# Design review: a nanobody against a DUF3108 domain-containing protein

Target, a DUF3108 domain-containing protein from Hyphomicrobiales: MKKLIALTLLAAGLAGPVSAEPMNGKELSGFMSSNGKSMRFSAGSVASFSGGKVTMKHQGSAALTGTYSVSSKGVVTMKLSDGSQHAFRVEKEKKSGSYPYELTYTKGPYRGRSFTFK

Starting nanobody: QVQLVESGGGSVQAGGSLRLSCAASGSTISTYDMAWFRQAPGKGREGVAVILSGPYYADAVKGRFTISQDNAKNTLYLQMNSLKPEDTAMYYCAAAPKDRPFFSPFRPSSYAYWGQGTQVTVSS

A model of the two together, with the target as the first chain:
């Protein structure tokens, strides 16, 4: 009757952070609430976040508006005025460069695709 | 810059099949999100199918249409089966660079490059 050993400690092994991780929920909430935080992407698109509202502008297109929230697991979920939905995490790149942040989609048709921004 | 030329349109009776092709030149289509749109007379362009992490379809064509891409031939395809009169439209190939975040794949305004279109007519 050793079944409880499988319990394992389960959880115990998660105590320390892993190097080069996406932001956790607290870090990401702080990042997103930095007073109108703007994400400027390498292809020239700009997204601005403030107070649960987002404005998104691609070059040559009309701006989109929408809402966002940040989960305790470190995921931004947002819905834009065109009906699209997006879920992503954010990390700071270790290497110096013009675009030190990276978002990576966590679900949907773009899952796993990444974009760098500043 | 990518240039797109559609072919394979035509007239067919309801229940029939057609295969559309979109030949790309000037750039490798693997660096783009590729889609088919259509426009019926007097209506706006609407999304039909797009290739992202896999194929995605408008509800009206699910189970009947299949989008595919041959990167070696730099060509996008749309296999259209069980065609209906309401599928009658000008069909367009469209491309958008993959480096745009928060992309809305079924909106025409998301796409930067367009073909001239190929007509599909489905008679009763």
């Amino acid at each position: 009757m050793k079944k409880l050993i499988a319990l394992t400690l389960l959880a115990a092994g998660l105590a320390g952070p892993v190097s080069a991780e996406p932001m956790n929920g607290k870090e990401l909430s702080g990042f997103m609430s930095s007073n109108g935080k703007s994400m400027r992407f390498s292809a020239g698109s700009v997204a601005s976040f403030s107070g649960g509202k987002v404005t998104m502008k691609h070059q040559g297109s009309a701006a989109l508006t929408g809402t966002y929230s940040v989960s305790s697991k470190g995921v931004v979920t947002m819905k834009l005025s065109d009906g699209s939905q997006h879920a992503f995490r954010v990390e700071k790149e270790k290497k110096s460069g013009s675009y030190p942040y990276e978002l990576t989609y966590t679900k949907g048709p773009y899952r796993g695709r990444s974009f760098t921004f500043k | 810059q990518v240039q797109l030329v559609e072919s394979g349109g035509g007239s067919v009776q309801a229940g029939g099949s057609l295969r559309l092709s979109c030949a790309a030149s000037g750039s490798t289509i693997s660096t783009y999100d590729m889609a088919w749109f259509r426009q019926a007379p007097g209506k706006g362009r609407e999304g039909v199918a797009v290739i992202l992490s896999g194929p995605y379809y408008a509800d009206a064509v699910k189970g009947r249409f299949t989008i595919s891409q041959d990167n070696a031939k730099n060509t996008l395809y749309l296999q259209m089966n069980s065609l209906k009169p309401e599928d009658t439209a000008m069909y367009y190939c469209a491309a958008a660079p993959k480096d745009r975040p928060f992309f809305s794949p079924f909106r025409p305004s998301s796409y930067a490059y367009w073909g001239q279109g190929t007509q599909v007519t489905v008679s009763s």

The site is a largely hydrophobic face of the target's strands, including F41, M56, M78, F88 and L103, bordered by loops carrying A43, H58, D82, P109 and Y110. The nanobody's CDR3 reaches this face with P101 and F102, its CDR2 rests against target P109 and Y110, and D33 in CDR1 forms a salt bridge with target R113. Numbering is sequential along each chain and follows no antibody scheme.

Nothing here is measured in a lab: every structure and every effect comes from a computational prediction. Each step makes substitutions in the baseline, the best design so far, and is compared with it.

## Step 1: L52K and R100H

Binder L52 in CDR2 lies against target P109 and Y110, and binder R100 in CDR3 against target H58. With lysine and histidine in their places, predicted affinity falls, and the starting design remains the baseline. The complex cannot be modelled reliably, so contacts offer no explanation, and neither substitution can be blamed alone.

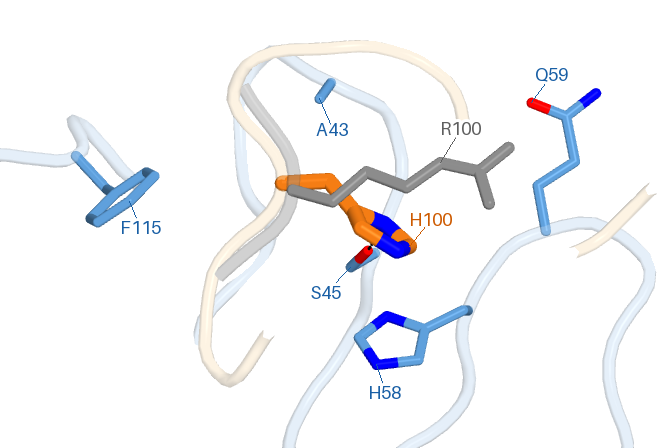
R100H is shown with the old side chain in gray, the new one in orange, and target A43, S45, H58, Q59 and F115 in blue. Dashes in these pictures mark polar contacts in a single prediction; only those that persist from model to model count as bonds in the text.

## Step 2: K98R and F103P

In CDR3, K98 only grazes target R113 and F115, while F103 leans on target Y110. Predicted affinity rises, and both substitutions enter the baseline.

The pose shifts. Binder P103 meets target M56, L80, H86, Y105 and Y110, with a backbone hydrogen bond to H86, and binder F102 moves from target M78 and H86 toward S45 and H58. Binder R98 sits near the like charge of target R113. Proline's broader contact is a plausible source of the gain, but the two substitutions are not separated.

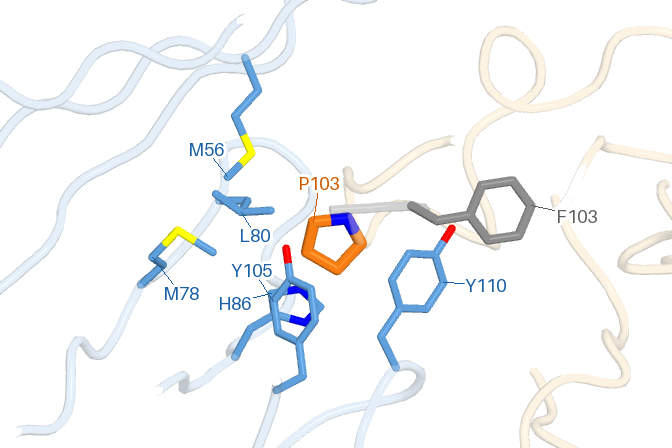
F103P is shown among target M56, M78, L80, H86, Y105 and Y110.

## Step 3: D99Y

Binder D99, a CDR3 aspartate touching target A43, becomes an aromatic residue. Predicted affinity falls sharply, so D99 stays. The tyrosine still touches A43, and binder S53 gains a hydrogen bond to the backbone of target P109. These contacts do not explain the loss.

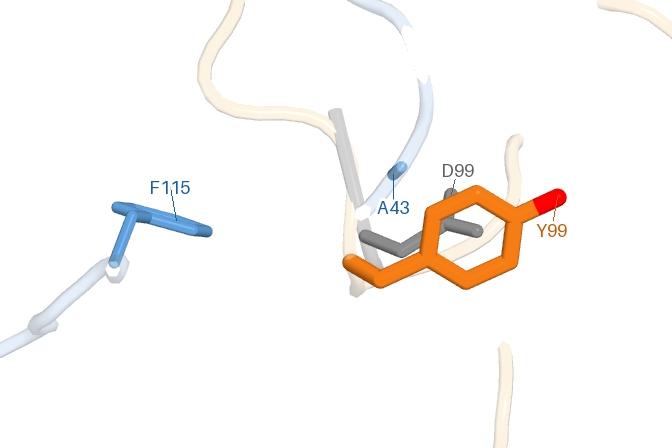
D99Y appears beside target A43 and F115.

## Step 4: D33E

Binder D33 makes the CDR1 salt bridge to target R113, and glutamate adds a methylene to the same charge. The result is a large fall in predicted affinity, and the baseline is unchanged.

E33 keeps the bridge and also contacts and hydrogen-bonds to target Y110. Other hydrogen bonds appear, but binder F102 loses target S45 and H58, and binder P103 loses target L80. The longer side chain may hold the bridge at the cost of CDR3's fit.

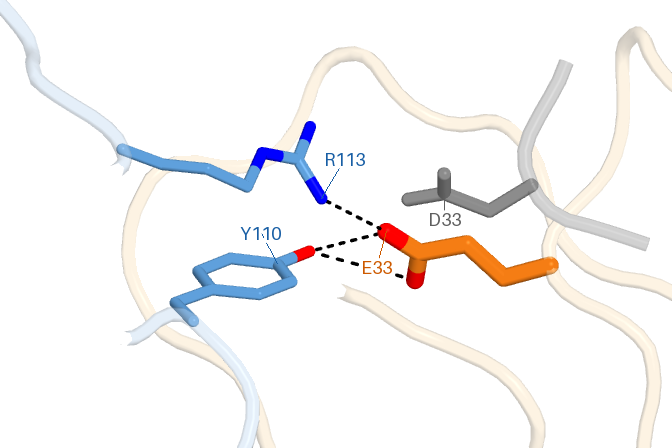
D33E is drawn with target Y110 and R113.

## Step 5: P101K

Binder P101 in CDR3 sits against target F41, S45 and F115, and its backbone hydrogen-bonds to target Y105. With lysine, predicted affinity drops steeply, and proline is kept. No reliable pose emerges, though a flexible, charged side chain plausibly suits this aromatic patch poorly.

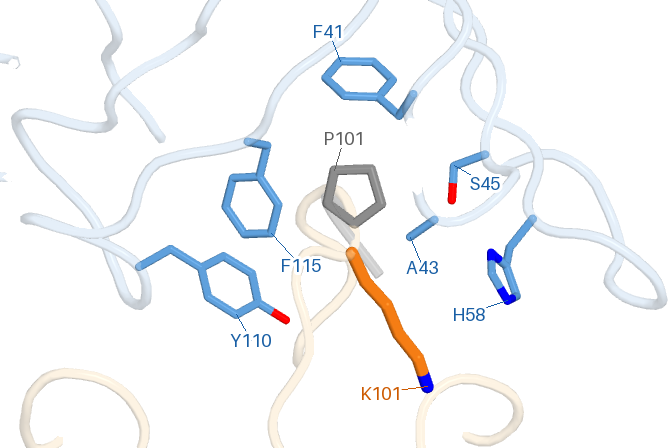
P101K is shown near target F41, S45, H58, Y110 and F115.

## Step 6: P101L

The same proline, against target F41, S45 and F115, now becomes a larger hydrophobic residue. Predicted affinity falls, and the substitution is set aside.

Leucine keeps those neighbours and extends to target M56 and Y105, while binder P103 loses Y105 and binder F102 loses target S45. It may crowd the adjacent residues, and it lacks proline's restraint on the backbone.

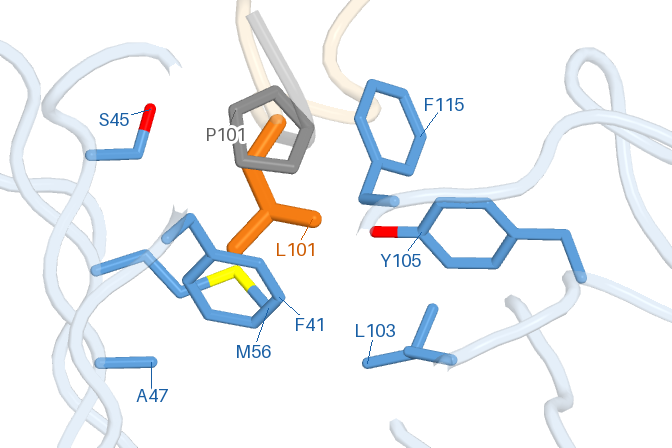
P101L is shown among target F41, S45, M56, Y105 and F115.

## Step 7: P101G

Glycine removes the ring that binder P101 sets against target F41, S45 and F115. A large fall in predicted affinity follows, leaving the baseline as it is. The pose is uncertain. Since leucine costs less than lysine or glycine, the position probably benefits from both nonpolar surface and proline's rigid shape.

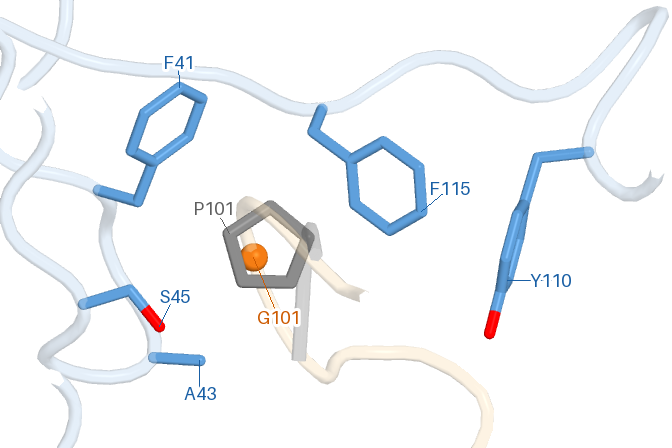
P101G appears with target F41, A43, S45, Y110 and F115.

## Step 8: F102H

In this baseline, binder F102 lies along target S45, V46, M56, K57 and H58, with a backbone hydrogen bond to target Y110. Predicted affinity falls sharply with histidine, so F102 stays. There is no dependable pose to read, but a smaller, more polar ring is likely a poor match for the hydrophobic face.

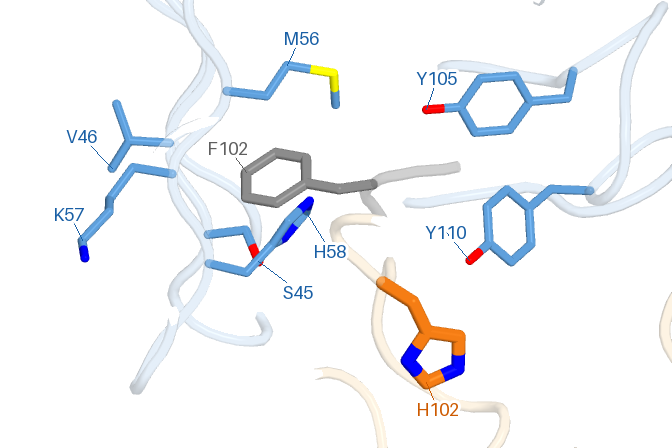
F102H is drawn beside target S45, V46, M56, K57 and H58.

## Step 9: D99P

Binder D99, next to target A43, becomes proline. Predicted affinity drops a long way, and aspartate is retained. The binder cannot be placed with confidence. Proline may distort CDR3 or, like tyrosine, remove something the small acidic side chain provides.

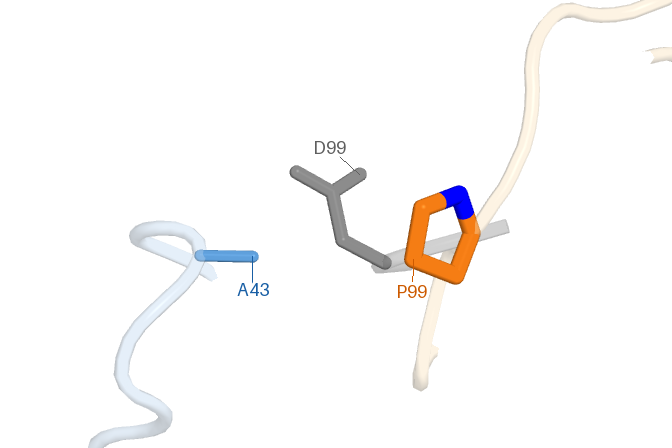
D99P is shown with target A43.

## Step 10: R100Y and P103F

Binder R100 touches target H58. Binder P103, here returned to phenylalanine, contacts target M56, L80, H86, Y105 and Y110. Together the substitutions lower predicted affinity, and neither is carried forward.

Y100 only brushes target A43 and F115, and F103 reaches just target Y110. The pose shifts, putting binder F102 against target M78, H86 and F88. The loss fits a benefit from P103, but losing arginine at 100 could also account for it.

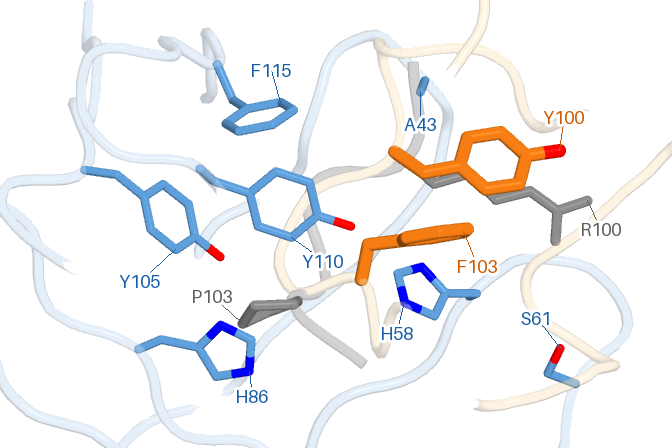
P103F and R100Y are shown with target A43, H58, H86, Y105, Y110 and F115.

## Step 11: D99E

Binder D99, touching target A43, is lengthened without a change of charge. Predicted affinity falls, and the baseline holds. E99 has the same neighbour, so contacts give no reason. The smaller loss than with tyrosine or proline suggests that both the charge and the short length matter, perhaps for loop shape.

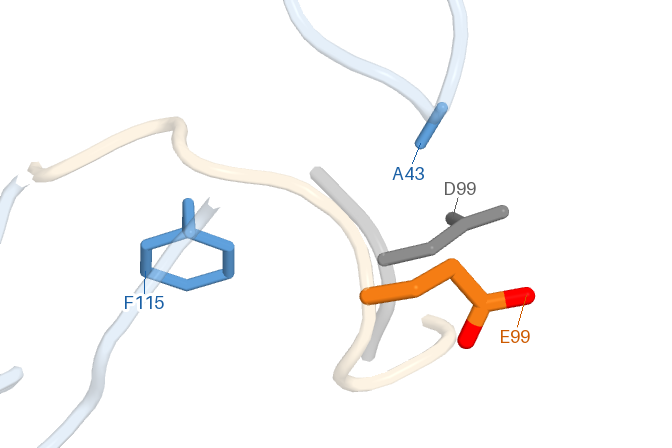
D99E appears next to target A43 and F115.

## Step 12: L52I

Binder L52 rests on target P109 and Y110, and isoleucine moves its branch nearer the backbone. Predicted affinity rises sharply, and I52 joins the baseline.

I52 has the same neighbours, but the pose shifts. Binder S53 hydrogen-bonds to the backbone of target P109, and binder P101 loses its bond to target Y105. Binder F102 leaves target S45 and H58 for the pocket of F41, M56, M78, H86, F88 and L103. The altered branching may let the nanobody bury F102 while retaining P103.

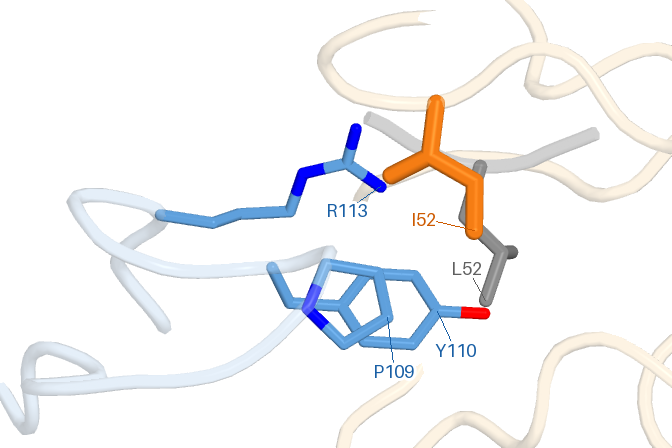
L52I is drawn with target P109, Y110 and R113.

## Step 13: F102V

Binder F102, now in that hydrophobic pocket, becomes the smaller valine. This brings a fall in predicted affinity, so phenylalanine remains.

In a shifted pose, V102 lies against target M56, K57, H58 and L64, and binder R107 loses its hydrogen bond to target D82. Valine is probably too short to fill the pocket. Taken with histidine, this points to a preference for a large nonpolar ring.

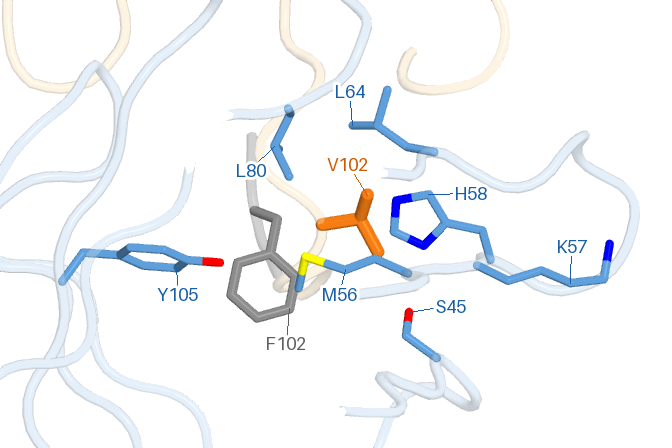
F102V is shown among target M56, K57, H58 and L64.

## Step 14: R107N

Binder R107 in CDR3 hydrogen-bonds to the backbone of target D82. With asparagine, predicted affinity is essentially unchanged, and the baseline keeps arginine. N107 also hydrogen-bonds to D82, which may make up for the interaction it replaces.

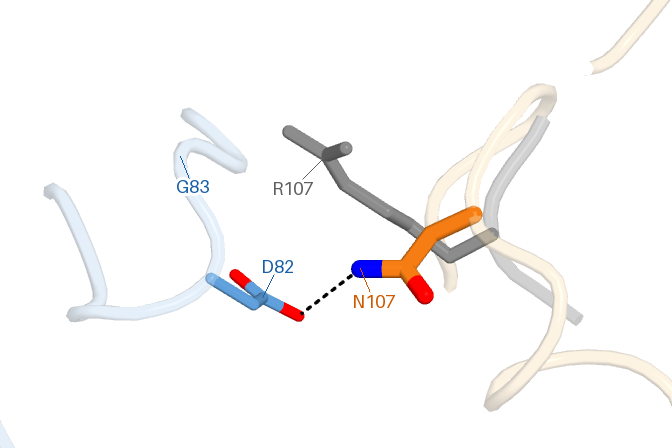
R107N appears beside target D82 and G83.

## Step 15: I52Y

Binder I52, against target P109 and Y110, becomes a bulky aromatic residue. Predicted affinity falls steeply, and I52 stays.

Tyrosine touches the same residues and hydrogen bonds form elsewhere, but the pose shifts and binder F102 loses target M78, H86 and F88. Bulk in CDR2 seems to draw CDR3 out of the pocket.

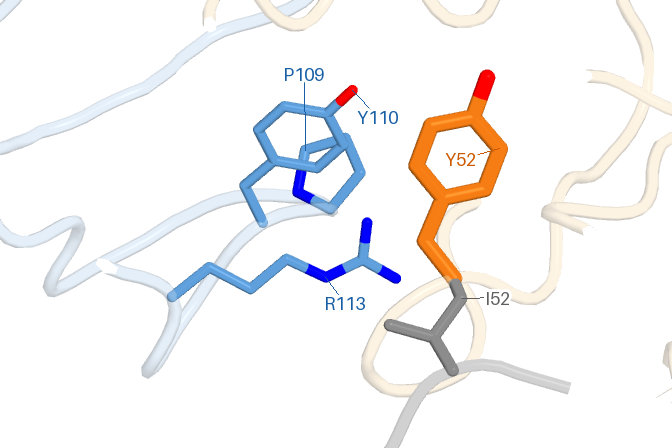
I52Y is shown with target P109, Y110 and R113.

## Step 16: R100K

Binder R100 both lies against and hydrogen-bonds to target H58, and lysine preserves its charge. Predicted affinity falls, so arginine is kept.

K100 makes only glancing contact with target H58 and F115, and binder R107 loses its bond to the backbone of target D82. Arginine's reach and flat guanidinium group likely supply something that charge alone does not.

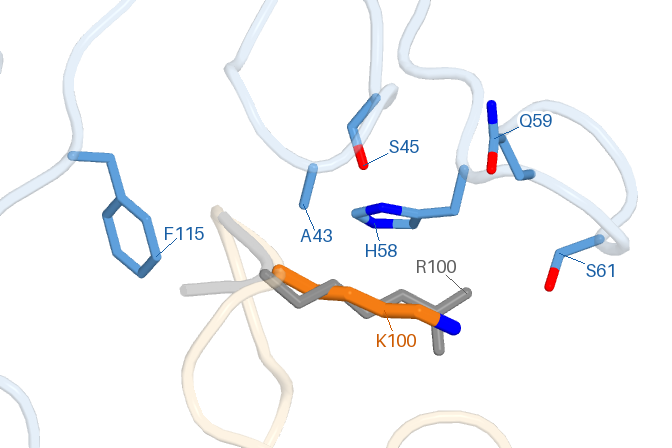
R100K is drawn near target A43, S45, H58, Q59, S61 and F115.

## Step 17: R107K

Binder R107, hydrogen-bonded to the backbone of target D82, becomes lysine. Predicted affinity rises, making this the new baseline.

K107 keeps the bond and also lies along target D82, G83 and S84, although binder S53 loses its bond to target P109. The slimmer side chain probably follows this loop more closely than arginine or the short asparagine.

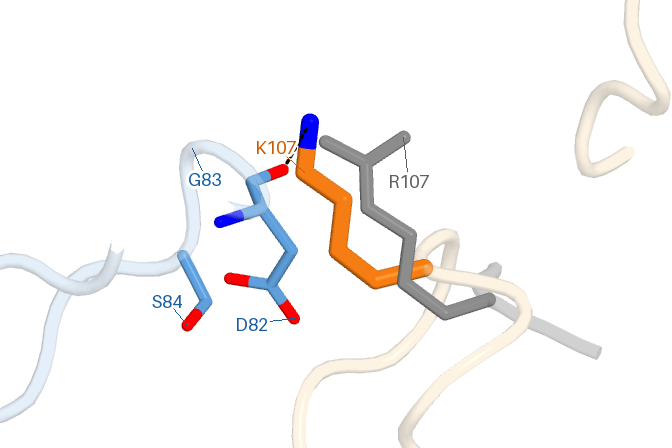
R107K is shown beside target D82, G83 and S84.

## The design with L52I, K98R, F103P and R107K

The best design overall: QVQLVESGGGSVQAGGSLRLSCAASGSTISTYDMAWFRQAPGKGREGVAVIISGPYYADAVKGRFTISQDNAKNTLYLQMNSLKPEDTAMYYCAAAPRDRPFPSPFKPSSYAYWGQGTQVTVSS

Its predicted affinity is far above that of the start, and its interface is modelled with confidence.

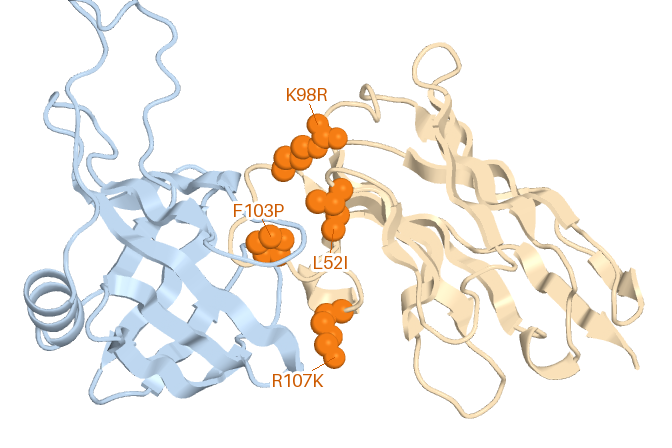
The whole final complex is shown with the target in pale blue, the binder in pale orange, and the side chains that differ from the start as orange spheres.

## What this target wants from a binder

The predictions favor a nonpolar Pro-Phe-Pro tip on CDR3. Binder P101 covers target F41 and F115, F102 fills the target pocket around M56, M78, F88 and L103, and P103 meets target Y105, Y110 and F115. The case for P103 is less direct, because its gain is shared with K98R.

Around this core, the predictions favor specific shapes: isoleucine at binder 52 against target P109 and Y110, aspartate at 33 for target R113, aspartate at 99 beside target A43, and arginine at 100 against target H58. Position 107 tolerates several hydrogen-bonding side chains at target D82, with lysine the best of those tried.

They disfavor charged, polar or undersized replacements at binder 101 and 102, leucine at 101, an aromatic ring at 52, tyrosine or proline at 99, and longer acids at 33 or 99. Conservative substitutions can move predicted affinity a long way, and extra hydrogen bonds do not ensure a gain, so each change is best judged alongside its effect on how the CDR3 tip sits.